The target is sporulation protein YqfC from Clostridium.

Target sequence: MEDKFQRGREKVLDKLEFPKDIVLDLPKIIVIGNKEITIENHKGIMAFENNMIKINSRIGAVIIKGEKFEILFIGENTITISGIFRGISYEG

Starting minibinder sequence: MSKEMQAILDEQKKVAKEKGVDEKVADEAFEDVGRQPALLGDNFDPELMLKIYRSLLEHAVKVLAQ

The two are predicted to dock like this:
């Protein structure tokens, strides 16, 4: 009984307060120290060089600058990079 | 698979063997790398794909050799 009522209420609240598509589609960039970068919710890799990685996203291209970049892992919407992180810029 | 991608794969199989990684274990990991979404991404060129492929294979070898 309460499970069905609670699920119905959750659907309404999700639509009114926080559209999940917007939250899930925004790029999330996690930097651990200056040596490891994880990018979530990307829309693909546009360029990969030792000193730069350019990714596509919902809000346009994101440029990650640094040195000695290597791609360690790519999942469904996740990229993990090692190297020396220097900066980030947005073209969107 | 392109000729260039096969050459990188053959190179990394040799490196894995030199580091003592079991051939079947390495082959399974390398197949998983080949299926990663970035190799099928929206906007890439052949040279970009080769750089990504090499980086992923090299990392897989490092992990398996630990």
């Amino acid at each position: 009984m309460e499970d069905k009522f609670q699920r119905g209420r959750e659907k309404v609240l999700d639509k009114l307060e926080f559209p999940k598509d917007i939250v899930l589609d925004l790029p999330k960039i996690i930097v651990i120290g200056n040596k490891e970068i994880t990018i979530e919710n990307h829309k693909g890799i546009m360029a990969f060089e030792n000193n730069m990685i350019k990714i596509n996203s919902r809000i346009g291209a994101v440029i990650i600058k640094g040195e000695k970049f290597e791609i360690l892992f790519i999942g469904e919407n996740t990229i993990t990079i090692s190297g020396i992180f220097r900066g980030i810029s947005y073209e969107g | 698979m392109s000729k260039e991608m096969q050459a990188i794969l053959d190179e990394q199989k040799k490196v894995a063997k030199e580091k003592g990684v079991d051939e079947k274990v390495a082959d399974e990991a390398f197949e998983d790398v080949g299926r990663q979404p970035a190799l099928l991404g929206d906007n890439f060129d052949p040279e970009l794909m080769l750089k990504i492929y090499r980086s992923l294979l090299e990392h897989a070898v490092k992990v398996l050799a630990q």

All structures and binding effects described here are predicted by computation, and none has been measured.

The first step mutates binder Ile52 to Arg and Ser55 to Asp, both in helix 3. Ile52 rests against target Ile45 and Ile71, while Ser55 touches target Phe48 and Ile71 and hydrogen-bonds to the Ile71 backbone. Bearing these substitutions, the binder is predicted to bind far less strongly, and the starting design remains the incumbent, the best so far. No reliable pose emerges, probably because burying charges among nonpolar side chains is costly.

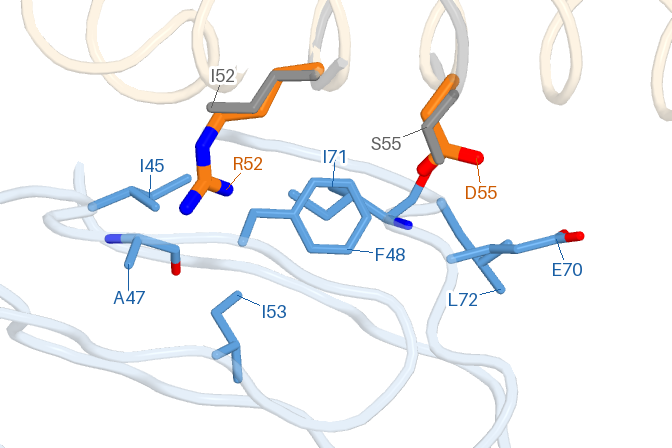
Ile52 to Arg and Ser55 to Asp overlaid on the incumbent's pose, with old side chains gray, new ones orange, and target residues, including Ile45, Phe48 and Ile71, blue. Throughout, dashed lines are the polar contacts of just the one model drawn; the text follows the consensus of the predictions, so the two can differ.

The next step changes binder Asn43, a loop residue without steady target contact, to Tyr, and the hydrogen-bonding Ser55 to Leu. Under these mutations, predicted affinity falls sharply, and the incumbent stays. The binder's placement becomes uncertain. Leucine lacks serine's hydroxyl and may crowd the target strand, though the tyrosine could also contribute.

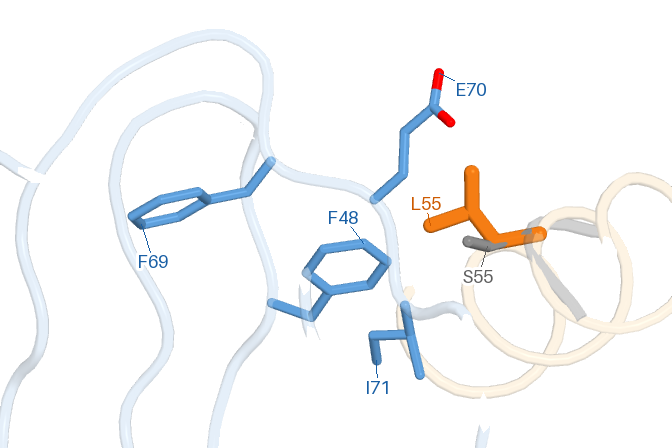
Ser55 to Leu overlaid on the incumbent's pose, near target Phe48, Glu70 and Ile71.

Step three mutates Lys51 to Arg and Leu56 to Phe in binder helix 3. Lys51 touches target Phe48 and forms a salt bridge with Glu49; Leu56 meets target Ile71, Phe73 and Ile74. Upon mutation, the complex is predicted to form far less readily, and the pair is dropped. No dependable pose remains. Both changes preserve chemical character, so shape may be the difficulty.

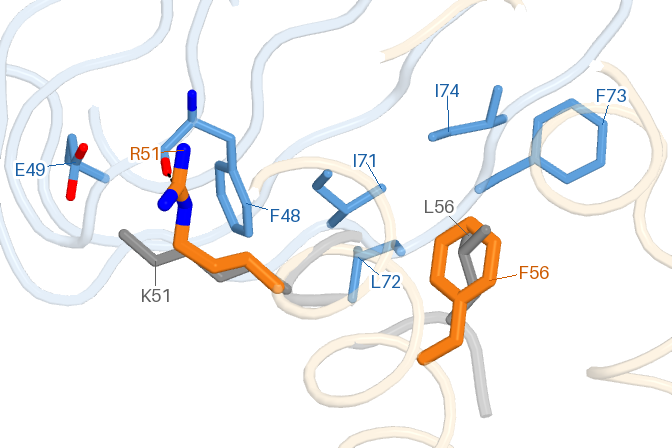
Lys51 to Arg and Leu56 to Phe, with target Phe48, Glu49 and Ile71 through Ile74.

Step four changes binder Lys3 to Pro in helix 1 and Pro37 to Leu in helix 2. Lys3 has no steady partner, whereas Pro37 touches target Gly75. Bearing both substitutions, the binder is predicted to bind far more strongly and becomes the incumbent.

Neither new residue holds a target contact. Instead, binder Gln36 gains target Phe73, and binder Leu39 gains target Ile74 and Gly75, while binder Ala38 and Ser55 lose their packing against target Ile74 and Ile71, respectively. Proline disrupts a helix internally but is tolerated near its start, so removing Pro37 may let helix 2 settle differently. The share due to each mutation is unknown.

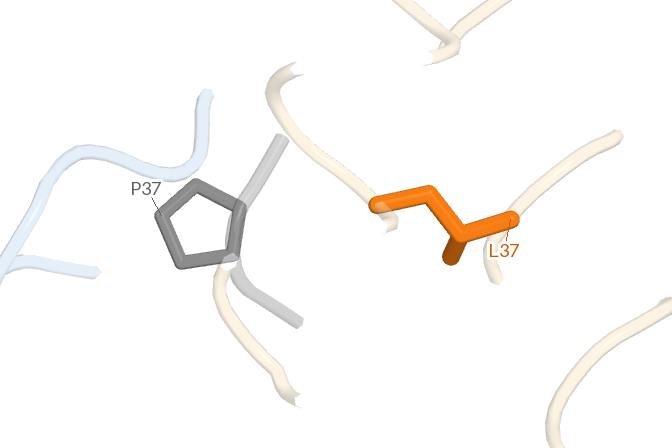
Pro37 to Leu, with the old binder overlaid on the new pose and no target residue near enough to draw.

Step five mutates Leu48 to Val and His59 to Tyr in binder helix 3. Leu48 spans target Ile45, Met46, Ala47 and Phe48, and His59 lies against target Leu72. Under this pair, computed affinity drops steeply, leaving the incumbent in place. Tyr59 still meets target Leu72, but Val48 reaches only target Ala47, suggesting that valine is too short to cover the patch.

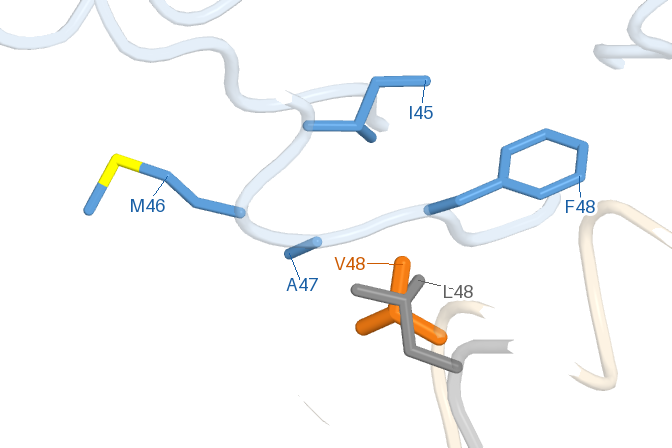
Leu48 to Val beside target Ile45, Met46, Ala47 and Phe48.

Step six changes binder Ile52 to Leu and Leu56 to Tyr, at neighboring hydrophobic positions that share target Ile71. Upon these changes, the complex is expected to form much less readily, and neither is kept. The model finds no convincing arrangement. Leucine shifts a branch point and tyrosine adds bulk and a hydroxyl; either could spoil a close fit.

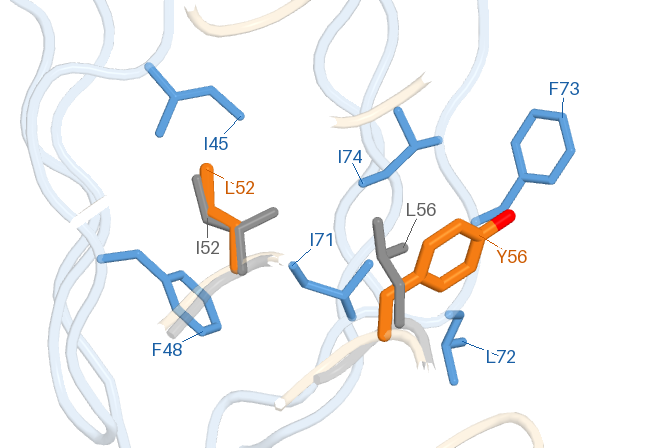
Ile52 to Leu and Leu56 to Tyr, with target Ile45, Phe48 and Ile71 through Ile74.

Step seven mutates binder Ile52 to Tyr and His59 to Ile. The former contacts target Ile45 and Ile71, the latter target Leu72. Bearing these substitutions, the binder is predicted to bind far more weakly and is set aside. Its pose is unresolved, but a large ring plausibly fits poorly between the target's isoleucines.

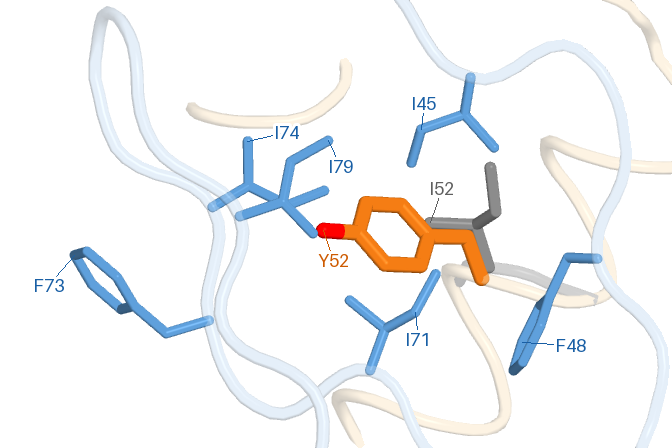
Ile52 to Tyr overlaid on the incumbent's pose, among target Ile45, Phe48, Ile71 and Ile74.

Step eight changes binder Leu39 to Met and Ser55 to Asn. Leu39 covers target Ile74, Gly75 and Glu76, while Ser55 touches target Phe48 and bonds to the Ile71 backbone. Under these mutations, modelled affinity moves downward, and the incumbent stands.

Met39 keeps the same partners. Asn55 retains serine's contacts and adds packing against target Glu70 and Ile71, but binder Leu56 loses target Phe73. The larger asparagine may nudge helix 3 out of position, so added contacts need not mean a better fit.

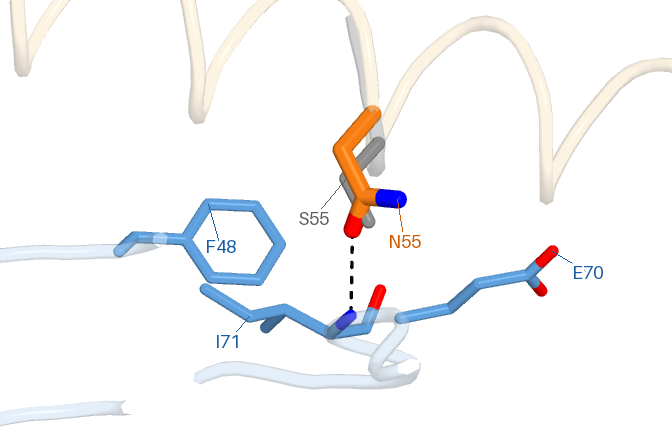
Ser55 to Asn beside target Phe48, Glu70 and Ile71.

Step nine mutates binder Gln36 to Ile and His59 to Leu. Gln36 lies against target Phe73 and Ile74 and hydrogen-bonds to the Ile74 backbone; His59 touches target Leu72. Upon mutation, the complex is predicted to form far less readily, and both are discarded. No trustworthy pose results. Isoleucine's side chain cannot make the hydrogen bond, a likely part of the cost.

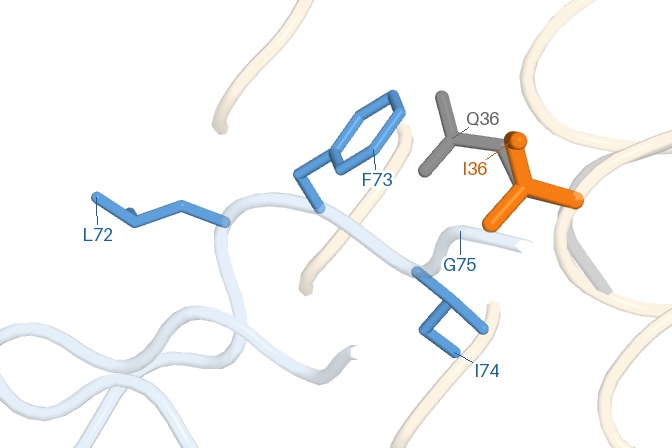
Gln36 to Ile overlaid on the incumbent's pose, beside target Leu72 through Gly75.

Step ten changes binder Leu48, which covers target Ile45 through Phe48, to Ser, and binder His59, beside target Leu72, to Arg. Bearing this pair, the binder is expected to bind much less strongly, so the incumbent remains. The variant has no well-defined placement. A small polar residue and a charged one probably make poor partners for these nonpolar surfaces.

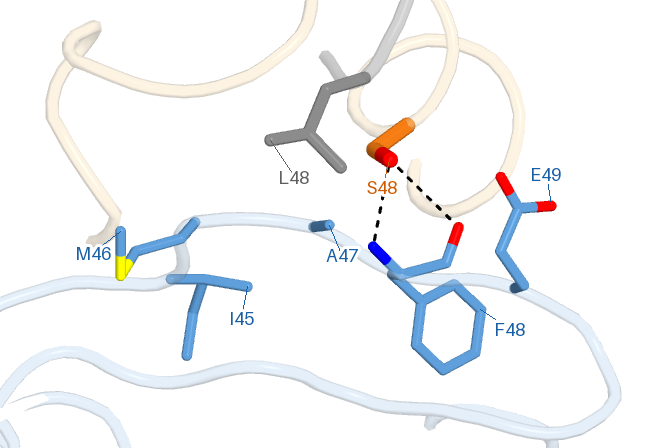
Leu48 to Ser, with target Ile45 through Glu49.

Step eleven mutates Phe44 to Asn in a binder loop and Leu50 to Ala in helix 3. Neither original residue contacts the target steadily. Under these mutations, predicted affinity moves upward, and the variant becomes the incumbent.

Asn44 only grazes target Ile45 and Ala50 makes no lasting contact, but binder Ile52 now also reaches target Phe48. Trimming bulky groups beside the interface may help helix 3 seat itself, although neither mutation can be credited alone.

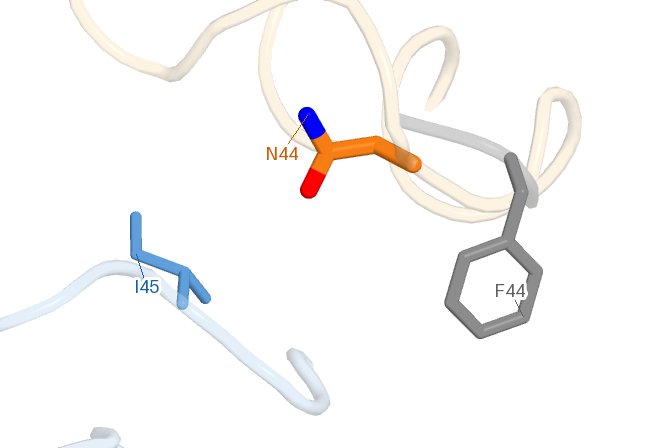
Phe44 to Asn near target Ile45.

Step twelve changes binder Ile52 to Phe and His59 to Met. Ile52 sits among target Ile45, Phe48 and Ile71, and His59 against target Leu72. Upon these changes, the modelled complex forms far less readily, and the pair is rejected. There is no reliable pose. Phenylalanine lacks tyrosine's hydroxyl, so hydrophobicity alone may not satisfy position 52.

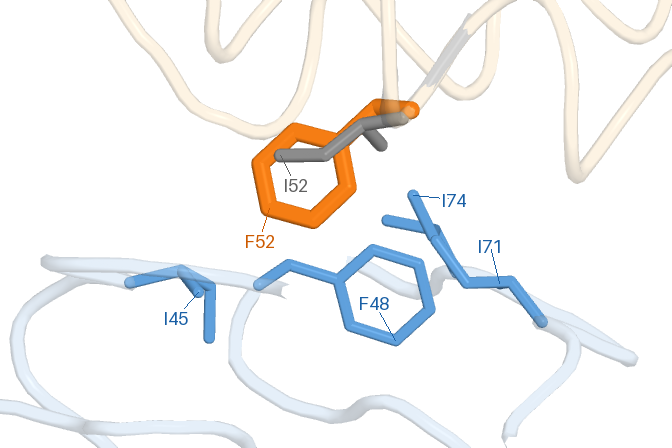
Ile52 to Phe among target Ile45, Phe48, Ile71 and Ile74.

Step thirteen mutates binder Ser55 to Phe and His59 to Leu. In this incumbent, Ser55 touches target Phe48 and Ile71 and keeps its backbone hydrogen bond, while His59 meets target Leu72. Bearing these substitutions, the binder is predicted to bind far less strongly and is not retained. Its position is uncertain; the ring presumably overfills serine's space while forfeiting the bond.

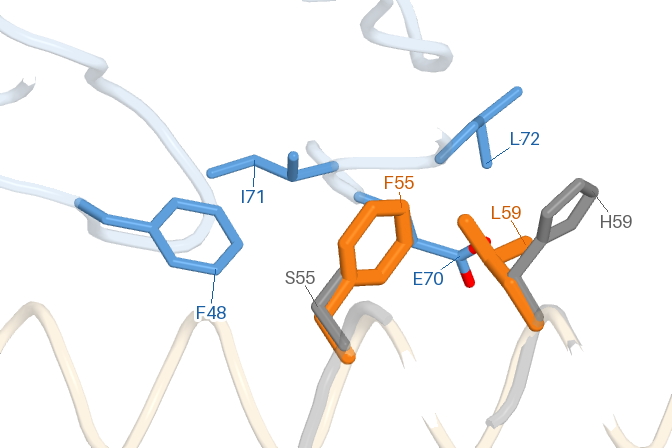
Ser55 to Phe and His59 to Leu overlaid on the incumbent's pose, with target Phe48, Glu70, Ile71 and Leu72.

Step fourteen changes binder Leu48 to Val and Met49 to His. Leu48 spans target Ile45 through Phe48, whereas Met49 has no steady partner. Under this pair, computed affinity declines, and the incumbent holds. His49 gains no contact, and Val48 keeps target Ile45, Met46 and Ala47 but loses Phe48. Both valine variants lose that ring, which suggests that leucine's reach matters.

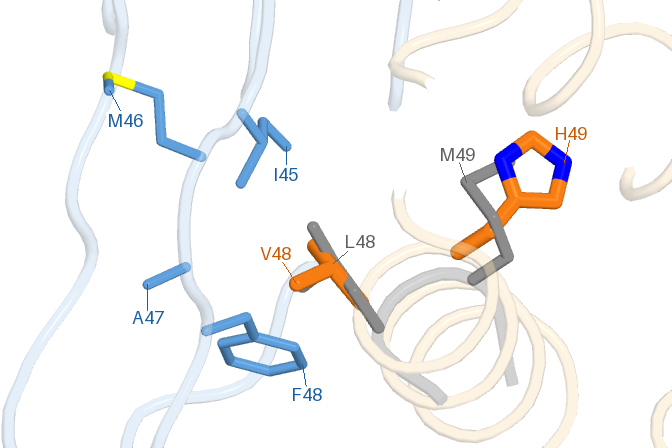
Leu48 to Val and Met49 to His, with target Ile45 through Phe48.

Step fifteen mutates Val21 to Ile in a binder loop and Glu31 to Ala in helix 2, both without steady target contact. Upon mutation, the complex is predicted to form about as readily, and the incumbent is kept. The new residues also stay off the interface, which probably explains the indifference.

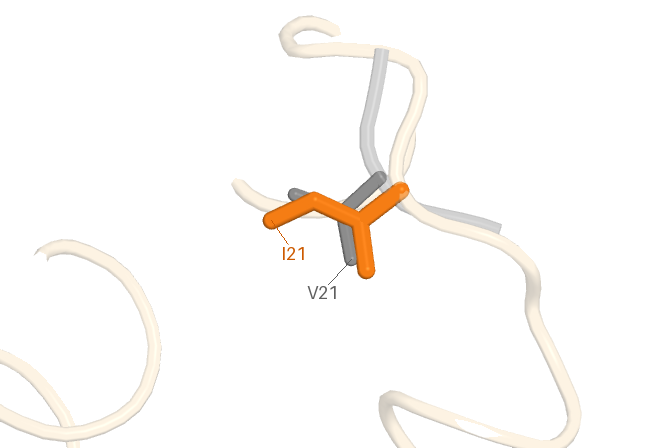
Val21 to Ile, with no target residue near enough to draw.

Step sixteen changes binder Leu40 to Ile and Ser55 to Val. From helix 2, Leu40 bridges target Ile45 and Ile74; Ser55 meets target Phe48 and Ile71. Bearing these substitutions, the binder is expected to bind far more weakly, and neither carries forward. No clear pose emerges. Even the modestly sized valine removes serine's hydrogen bond, and both new residues branch near the backbone, which helices tend to disfavor.

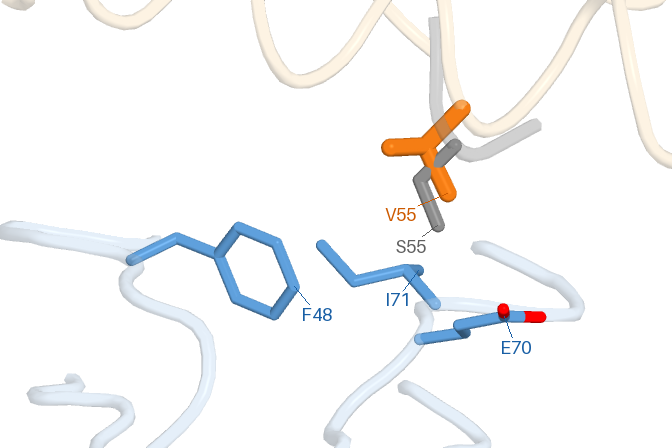
Ser55 to Val beside target Phe48, Glu70 and Ile71.

Step seventeen mutates binder Lys13 to Gln and His59 to Phe. Lys13, in helix 1, has no steady contact, and His59 touches target Leu72. Under these mutations, predicted affinity moves downward, so the incumbent stays. Gln13 remains off the interface and Phe59 keeps histidine's partner, so the contacts do not explain the decline.

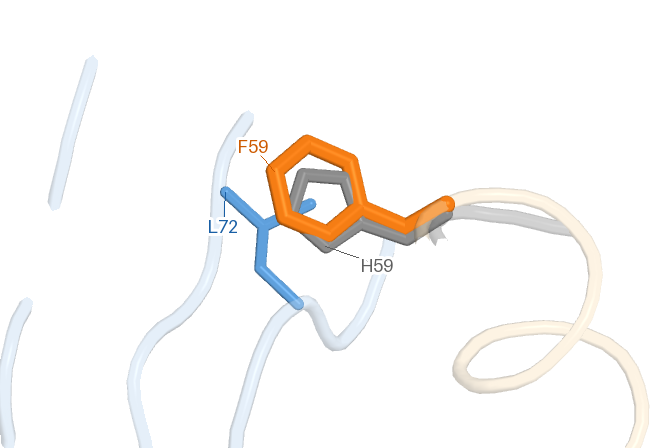
His59 to Phe beside target Leu72.

Step eighteen pairs binder Gln36 to Ile with His59 to Met, replacing the partners of the target's Ile74 backbone and of its Leu72. Upon these changes, the complex is predicted to form much less readily, and the pair is dropped. The binder cannot be placed reliably. As in step nine, the missing glutamine hydrogen bond is a plausible cause, though histidine is lost both times.

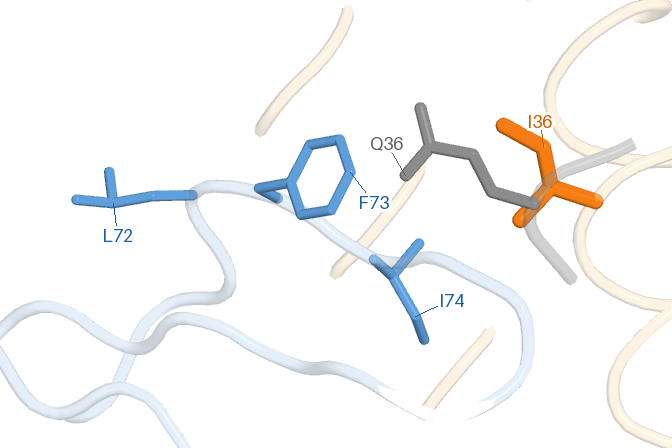
Gln36 to Ile beside target Leu72, Phe73 and Ile74.

Step nineteen combines binder Gln36 to Ile with Ile52 to Val. Gln36 engages target Phe73 and Ile74, and Ile52 contacts target Ile45, Phe48 and Ile71. Bearing both substitutions, the binder is predicted to bind far less strongly, and the incumbent stands. The pose is unresolved even with binder His59 intact. That fits a role for the glutamine, but valine may also leave a gap in the hydrophobic cluster.

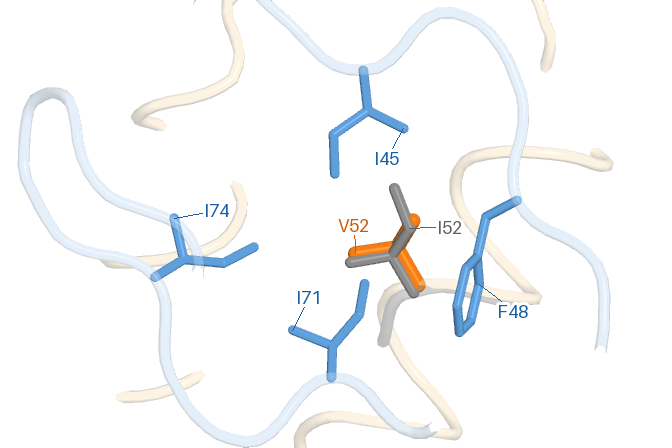
Ile52 to Val among target Ile45, Phe48, Ile71 and Ile74.

The best design overall comes from step eleven and carries Lys3 to Pro, Pro37 to Leu, Phe44 to Asn and Leu50 to Ala. Its interface is modelled with confidence, and it is predicted to bind far more strongly than the starting design.

Final sequence: MSPEMQAILDEQKKVAKEKGVDEKVADEAFEDVGRQLALLGDNNDPELMAKIYRSLLEHAVKVLAQ

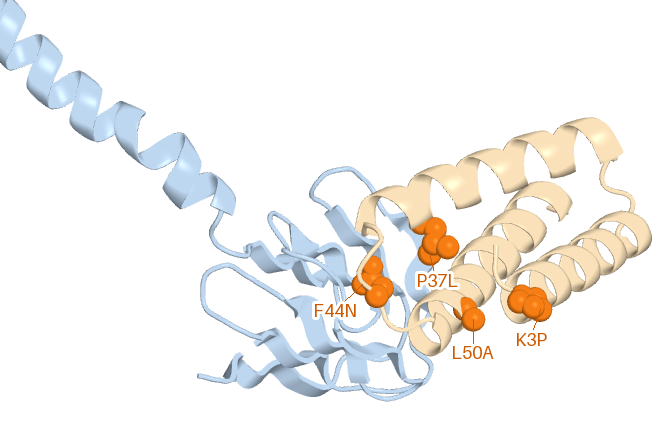
The whole final complex, with the target pale blue, the binder pale orange and side chains that differ from the start as orange spheres.

The predictions favor a binder that covers the target's largely hydrophobic stretches, Ile45 to Phe48 and Ile71 to Ile74, with closely fitted aliphatic side chains: Leu39, Leu40, Leu48, Ile52 and Leu56. They favor hydrogen bonds from binder Gln36 and the small Ser55 to the backbone of target Ile74 and Ile71, respectively. Binder His59 rests on target Leu72, and the positive Lys51 and Lys62 pair with target Glu49 and Glu70, although Lys62 is never varied.

They disfavor charge or altered shape at binder position 52, larger residues at 55, rings at 56, shorter residues at 48, and loss of Gln36 or His59. Because the mutations come in pairs, each preference is an inference. The predicted gains come from keeping these interface residues and changing peripheral ones, which may influence how the helices sit against the target.